The binder in this exercise, a nanobody of 112 residues, covers a mostly helical surface on a DinB family protein from Bacillota. Stretches from the beginning, middle and end of the target chain come together there, presenting many polar and charged side chains and a few nonpolar ones.

Target sequence, possibly a single domain of the protein: MNILMQRVIQALSLTNDFYETIEEHCLRFAIPDVPSNTIGEQAYCIIGARESYLKALKAGQWNGFECSLTDSHNKILLINKLKETHTNIEKYLQEVSIDNVNNNLLIDLLEHEVQHHGQLIRYAYANKIGFPKSWNARYTV

Starting nanobody: EVQLVESGGGLVQAGGSLRLSCVASGITLGDYSTAWYRQPPGNERDWVATIYDSDPYYADSVKGRFTVSRDNAKNTLYLQMNSLEPEDTATYYCWDSEYFIWGQGTLVTVSS

In silico complex, binder last:
Amino acid sequence: MNILMQRVIQALSLTNDFYETIEEHCLRFAIPDVPSNTIGEQAYCIIGARESYLKALKAGQWNGFECSLTDSHNKILLINKLKETHTNIEKYLQEVSIDNVNNNLLIDLLEHEVQHHGQLIRYAYANKIGFPKSWNARYTV
Amino acid sequence: EVQLVESGGGLVQAGGSLRLSCVASGITLGDYSTAWYRQPPGNERDWVATIYDSDPYYADSVKGRFTVSRDNAKNTLYLQMNSLEPEDTATYYCWDSEYFIWGQGTLVTVSS
């Protein structure tokens, strides 16, 4: 497994840490006074992208966005999907040949996940939500 | 400070066994993946085994011979290596995905 794959796995693990830390009622928080969705709806996009990029990696091409999360404001459902999608992507990356993996799709997945980390930092500051230790180590927060 | 420290390496005869340990400090080895890698002399670092939550995953070259496990009370990742072959000679490293941190490694030498 190469450095790109390891960075993808790191990004997935950081996302899961963030959502494990926050309380369920925080999933409804948005950024006041600007157009924004909620912290829970950020996870809908993340989970859907994880599912859709994994399908694309296996198929060899992008096949559109779909997401299996049915309630963006239910912490139990959200965490279960984050864990499921993390495990499925890691298993794929451990099993795929380095020479056969589509690096453009891996970079797209990584960029999508990390840009959500940047957004979530703004949501957390706007709502006075603390960060898990792994985010303090990775980011200047 | 976050640290991973491997131990348990050494010289062993082919067919023998070793148990490697990776002790974490400054973090809790937790709900997300931790892994063993190895670097054979003069070669690149290769994946060996991962444990995610309670689910182990293995490289084909070690399936059935190696077992990865975690003791949460001791904050320690283990690699039980059985039926060792000369091709298993490498420096073995522990990796944590949350902190993207490597240990310093422990040398395993399998003599024929």

Residues are numbered sequentially along each chain, without an antibody numbering scheme. All structures and binding outcomes here are computed, and none has been checked by experiment. Each step edits the baseline, meaning the best design so far, and is judged against it.

## Step 1: Y99K

Binder Y99, in CDR3, rests against target K133, S134 and A137 and hydrogen-bonds to the backbone of S134. What happens when Y99K replaces the ring with a flexible, positively charged chain?

Prediction: The edit is expected to diminish binding sharply. The variant has no reliable docked position, so its contacts cannot be read. Lysine probably loses the ring's packing while bringing like charge close to target K133. The baseline stays.

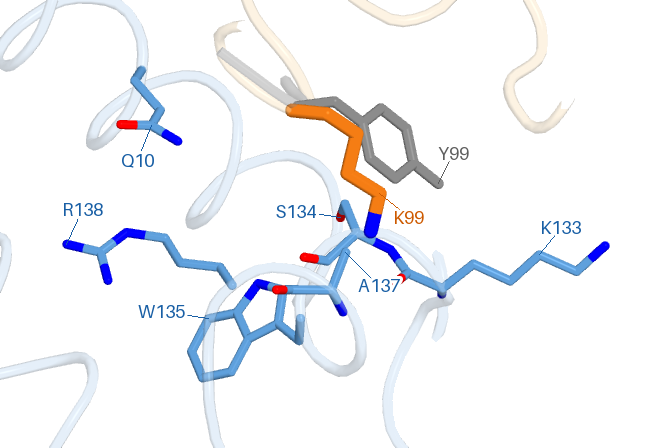
Y99K laid onto the earlier pose near target K133, S134 and A137, with the old side chain gray, the new one orange and target residues blue. These views use one predicted model apiece and draw its polar contacts as dashes; the text counts only contacts that most of the models share.

## Step 2: S33L/F100T

In CDR1, binder S33 hydrogen-bonds to target E90, while F100 in CDR3 lies against target I3, Q6, R7 and Q10. How does S33L/F100T fare, making one site more hydrophobic and the other smaller and more polar?

Prediction: The pair underperforms badly in silico and is dropped. No trustworthy pose emerges. Leucine cannot make the serine's hydrogen bond, and threonine offers much less surface than phenylalanine, so either edit or both could be responsible.

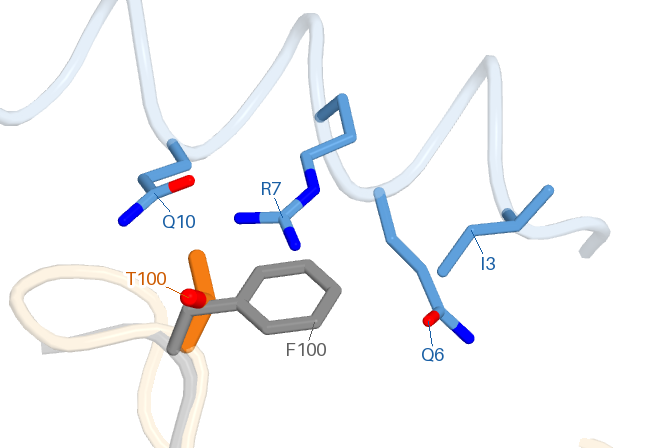
F100T superimposed on the earlier pose, with target I3, Q6, R7 and Q10.

## Step 3: Y57R

Binder Y57, in CDR2, leans on target K91. What does Y57R do on this charged stretch of helix?

Prediction: Modelled binding is essentially unchanged, so the baseline keeps its tyrosine. R57 still touches K91 and adds a hydrogen bond to target Q94 and a salt bridge with E95. Elsewhere, binder E98 stops packing against target D17. The new polar contacts may only repay the cost of taking these groups out of water.

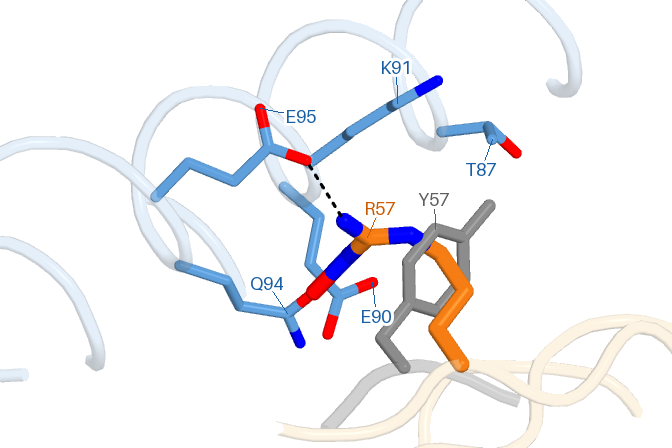
Y57R beside target K91, Q94 and E95.

## Step 4: Y52H

Binder Y52, also in CDR2, packs against target K83 and T87. How does the smaller, more polar ring of Y52H compare?

Prediction: Y52H is predicted to diminish binding and is not kept. Its placement on the target is uncertain, but histidine may be too short to cover the surface that tyrosine reaches.

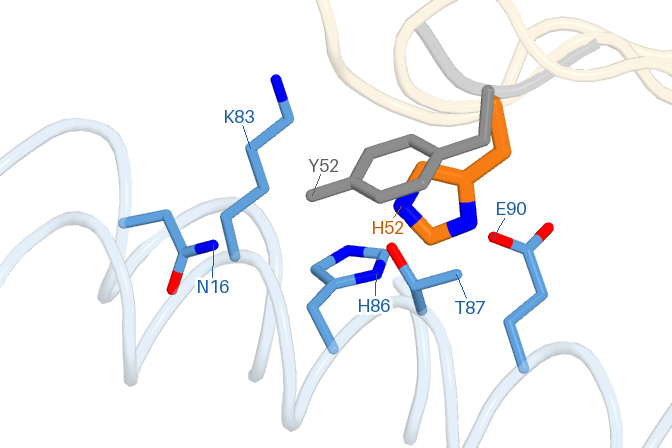
Y52H overlaid on the earlier pose, among target N16, K83, H86, T87 and E90.

## Step 5: Y52Q/W95T

Binder Y52 sits against target K83 and T87, and W95 in CDR3 against target Q6 and I9. What follows when Y52Q/W95T exchanges both rings for polar side chains?

Prediction: This variant falls far below the baseline in silico, with no dependable pose, and is discarded. It plausibly loses packing on two helices at once, though the loss cannot be divided between the edits.

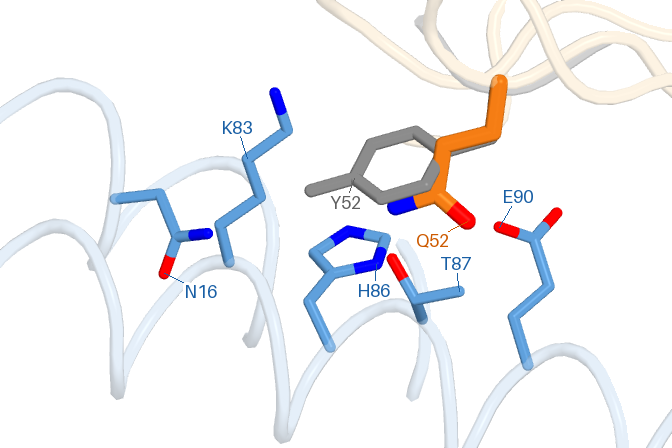
Y52Q placed on the earlier pose, with target N16, K83, H86, T87 and E90.

## Step 6: F100E

Binder F100 contacts target I3, Q6, R7 and Q10. What comes of F100E, which puts a negative charge near that arginine?

Prediction: F100E is predicted to diminish binding greatly, and phenylalanine stays. The variant cannot be docked with confidence. A likely reading is that this site needs nonpolar surface against the target's side chains, and that a possible pairing with R7 does not make up for burying a carboxylate.

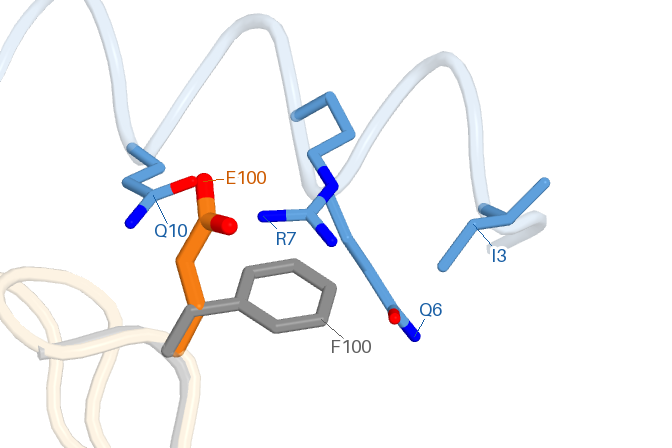
F100E laid over the earlier pose, next to target I3, Q6, R7 and Q10.

## Step 7: Y52N

The baseline still has Y52 against target K83 and T87. How does the short amide of Y52N serve there?

Prediction: Asparagine underperforms in silico, and the baseline stands. The pose is again unresolved. As with histidine, the ability to hydrogen-bond seems not to replace tyrosine's reach and broad face.

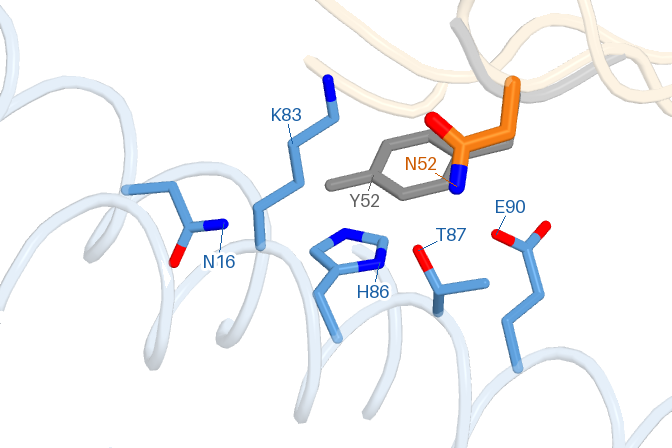
Y52N set onto the earlier pose, near target N16, K83, H86, T87 and E90.

## Step 8: Y99H

Binder Y99 packs along target K133, S134 and A137 and bonds to the S134 backbone. What is the effect of Y99H, which keeps an aromatic ring but shortens it?

Prediction: Computed binding is greatly diminished, no convincing pose is found, and the edit is dropped. Since both histidine and lysine lose heavily, the site probably depends on tyrosine's particular size and shape, and perhaps on its hydroxyl.

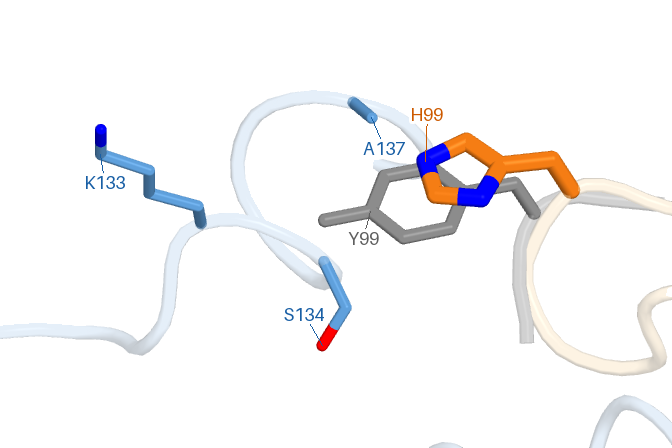
Y99H with target K133, S134 and A137.

## Step 9: E98I

Binder E98, in CDR3, touches target D17, placing negative charges close together. How does the branched, nonpolar side chain of E98I do here?

Prediction: E98I is predicted to boost binding and becomes the baseline. I98 packs against target S13, L14, D17 and S134, and its backbone hydrogen-bonds to Q10. Hydrogen bonds also appear from binder Y32 to target D17 and from binder Y52 to target H86. The gain probably comes from relieving the repulsion and adding nonpolar packing around L14.

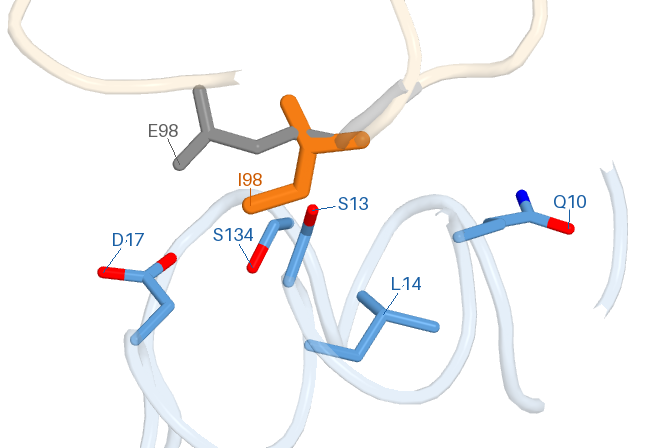
E98I among target Q10, S13, L14, D17 and S134.

## Step 10: Y32L

Binder Y32, in CDR1, now both packs against target D17 and hydrogen-bonds to it. What does Y32L change?

Prediction: The leucine variant underperforms in silico, so Y32 remains. L32 makes no lasting contact with the target, and the bond from binder Y52 to target H86 disappears. Leucine is shorter and has no hydroxyl, which likely makes it a poor partner for an aspartate.

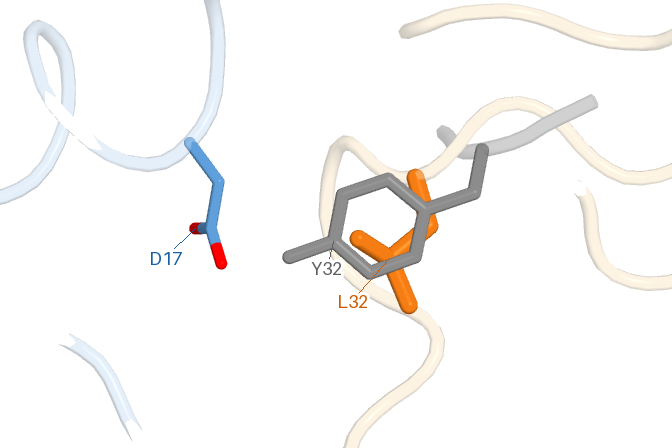
Y32L and target D17.

## Step 11: D55N/Y57R

In CDR2, binder D55 only grazes target T87, while Y57 now lies against target E90, K91 and Q94. How does D55N/Y57R fare, removing a negative charge and adding a positive one?

Prediction: The pair outperforms the baseline in silico, and both edits are carried forward. N55 has no steady partner on the target, while R57 packs against K91 and hydrogen-bonds to Q94. Binder D53 gains packing against target K83, though the Y32 bond to D17 and the Y52 bond to H86 are lost.

A less negative loop may suit the neighborhood of target E90 and E95, but the contacts do not clearly explain the gain. Y57R alone was neutral on an earlier baseline and D55N is untested alone, so neither can take the credit.

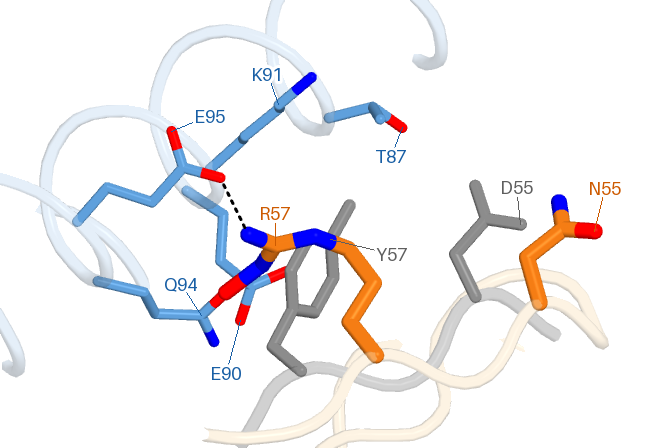
D55N/Y57R with target T87, E90, K91, Q94 and E95.

## Step 12: Y52V

In this baseline, binder Y52 hydrogen-bonds to target N16 and packs against H86 and T87. What happens with the small hydrophobic side chain of Y52V?

Prediction: A steep loss of binding is predicted, and the edit is rejected. V52 merely brushes target E90, and binder D53 loses its packing against target K83. Together with histidine and asparagine, this suggests that the position needs a long, broad side chain, whether the smaller alternative is polar or not.

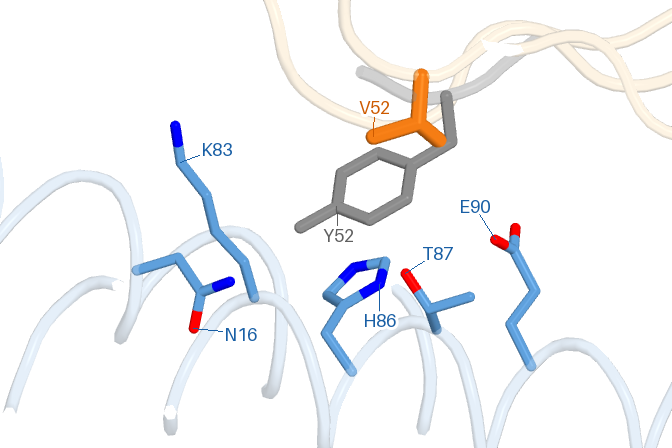
Y52V near target N16, K83, H86, T87 and E90.

## Step 13: F100L

Binder F100 still lies against target I3, Q6, R7 and Q10. How does F100L, aliphatic and somewhat smaller, compare?

Prediction: Leucine is predicted to boost binding and joins the baseline. L100 keeps the contacts with Q6, R7 and Q10 but not I3. Binder Y32 packs against and bonds to target D17 again, and binder W95 reaches target M1. Meanwhile, I98 comes away from D17 and Y99 from S134. Unlike glutamate, leucine preserves a nonpolar surface, and its smaller size may let the loops settle more comfortably.

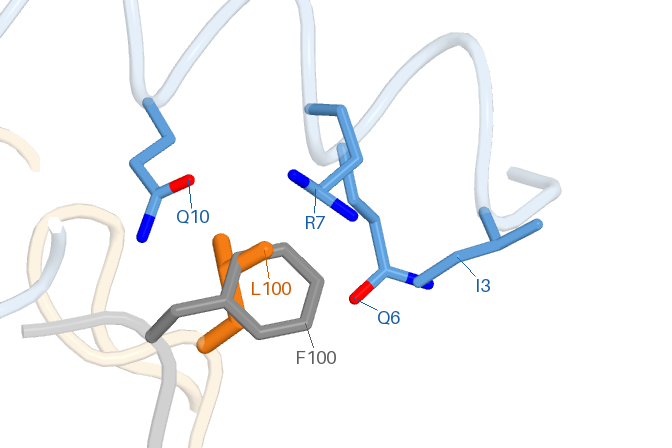
F100L against target I3, Q6, R7 and Q10.

## Step 14: S33Q

Binder S33 hydrogen-bonds to target E90. What does the longer polar side chain of S33Q bring?

Prediction: S33Q underperforms in silico and is left out. Q33 keeps a hydrogen bond to E90 and adds packing against target H86 and E90, so the contacts do not explain the loss. Glutamine may crowd the site or pay a price for fixing its flexible chain.

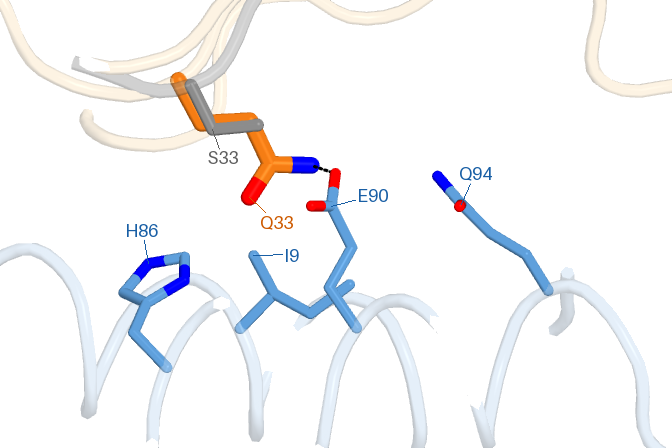
S33Q with target I9, H86, E90 and Q94.

## Step 15: W95Q

Binder W95 covers target M1, Q6 and I9 and hydrogen-bonds to Q6. What results from W95Q, which trades the indole for an amide?

Prediction: The edit is expected to diminish binding, so tryptophan stays. Q95 retains a hydrogen bond to Q6 but loses all the packing. The indole's broad face against nonpolar M1 and I9 therefore seems to matter.

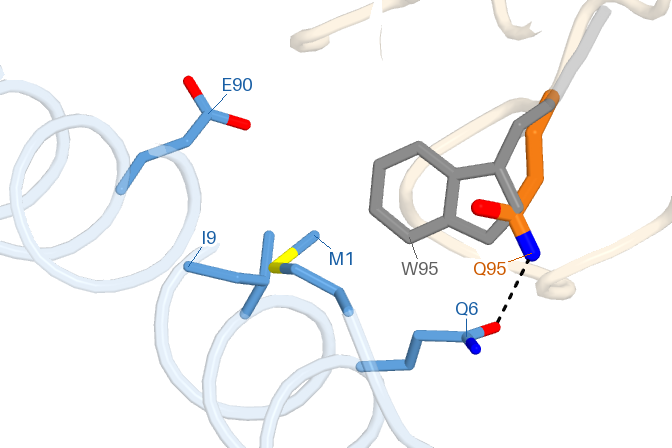
W95Q beside target M1, Q6, I9 and E90.

## Step 16: R57I

Binder R57 now forms a salt bridge with target E90, packs against K91 and hydrogen-bonds to Q94. How does the nonpolar side chain of R57I do?

Prediction: Isoleucine underperforms arginine in silico and is not adopted. I57 keeps only the K91 contact. Target Q94 also loses its hydrogen bond from binder T50, though it gains one from Y37. The position seems to prefer a long side chain with a polar end, which both arginine and tyrosine provide.

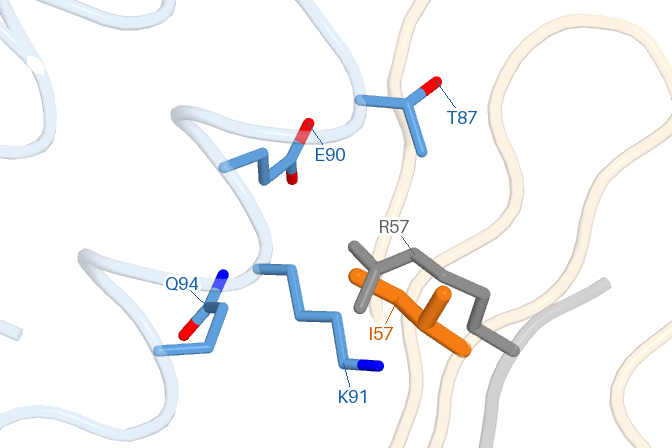
R57I near target T87, E90, K91 and Q94.

## What this target wants

The best design carries D55N/Y57R/E98I/F100L. It far outperforms the starting nanobody in silico, and its interface is predicted with confidence.

Final sequence: EVQLVESGGGLVQAGGSLRLSCVASGITLGDYSTAWYRQPPGNERDWVATIYDSNPRYADSVKGRFTVSRDNAKNTLYLQMNSLEPEDTATYYCWDSIYLIWGQGTLVTVSS

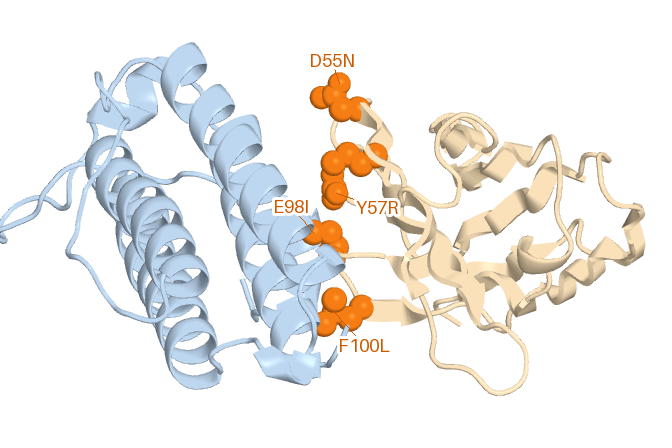
The final complex, with the target in pale blue, the binder in pale orange and side chains that differ from the start as orange spheres.

Along the target's first helix, the predictions favor nonpolar packing from CDR3: binder W95 over target M1, Q6 and I9, I98 against S13 and L14, and L100 against Q6, R7 and Q10. Beside them, binder Y32 supplies a hydrogen bond to target D17. Binder Y99, which ends up against target A137, does best as tyrosine among the residues tried.

On the helix running from target K83 to Q94, the predictions favor a full-sized tyrosine at binder position 52 and a small serine at 33, bonded to target E90. They also favor R57, reaching E90 and Q94, in combination with N55. Binder D53 pairs with target K83 and T50 bonds to Q94, but neither is tested by an edit.

The predictions argue against negative charge at binder positions 98 and 100, smaller replacements for Y32, Y52, W95 or Y99, glutamine at 33 and isoleucine at 57. They also caution against judging an edit by its added contacts, since those do not always bring a computed gain in binding.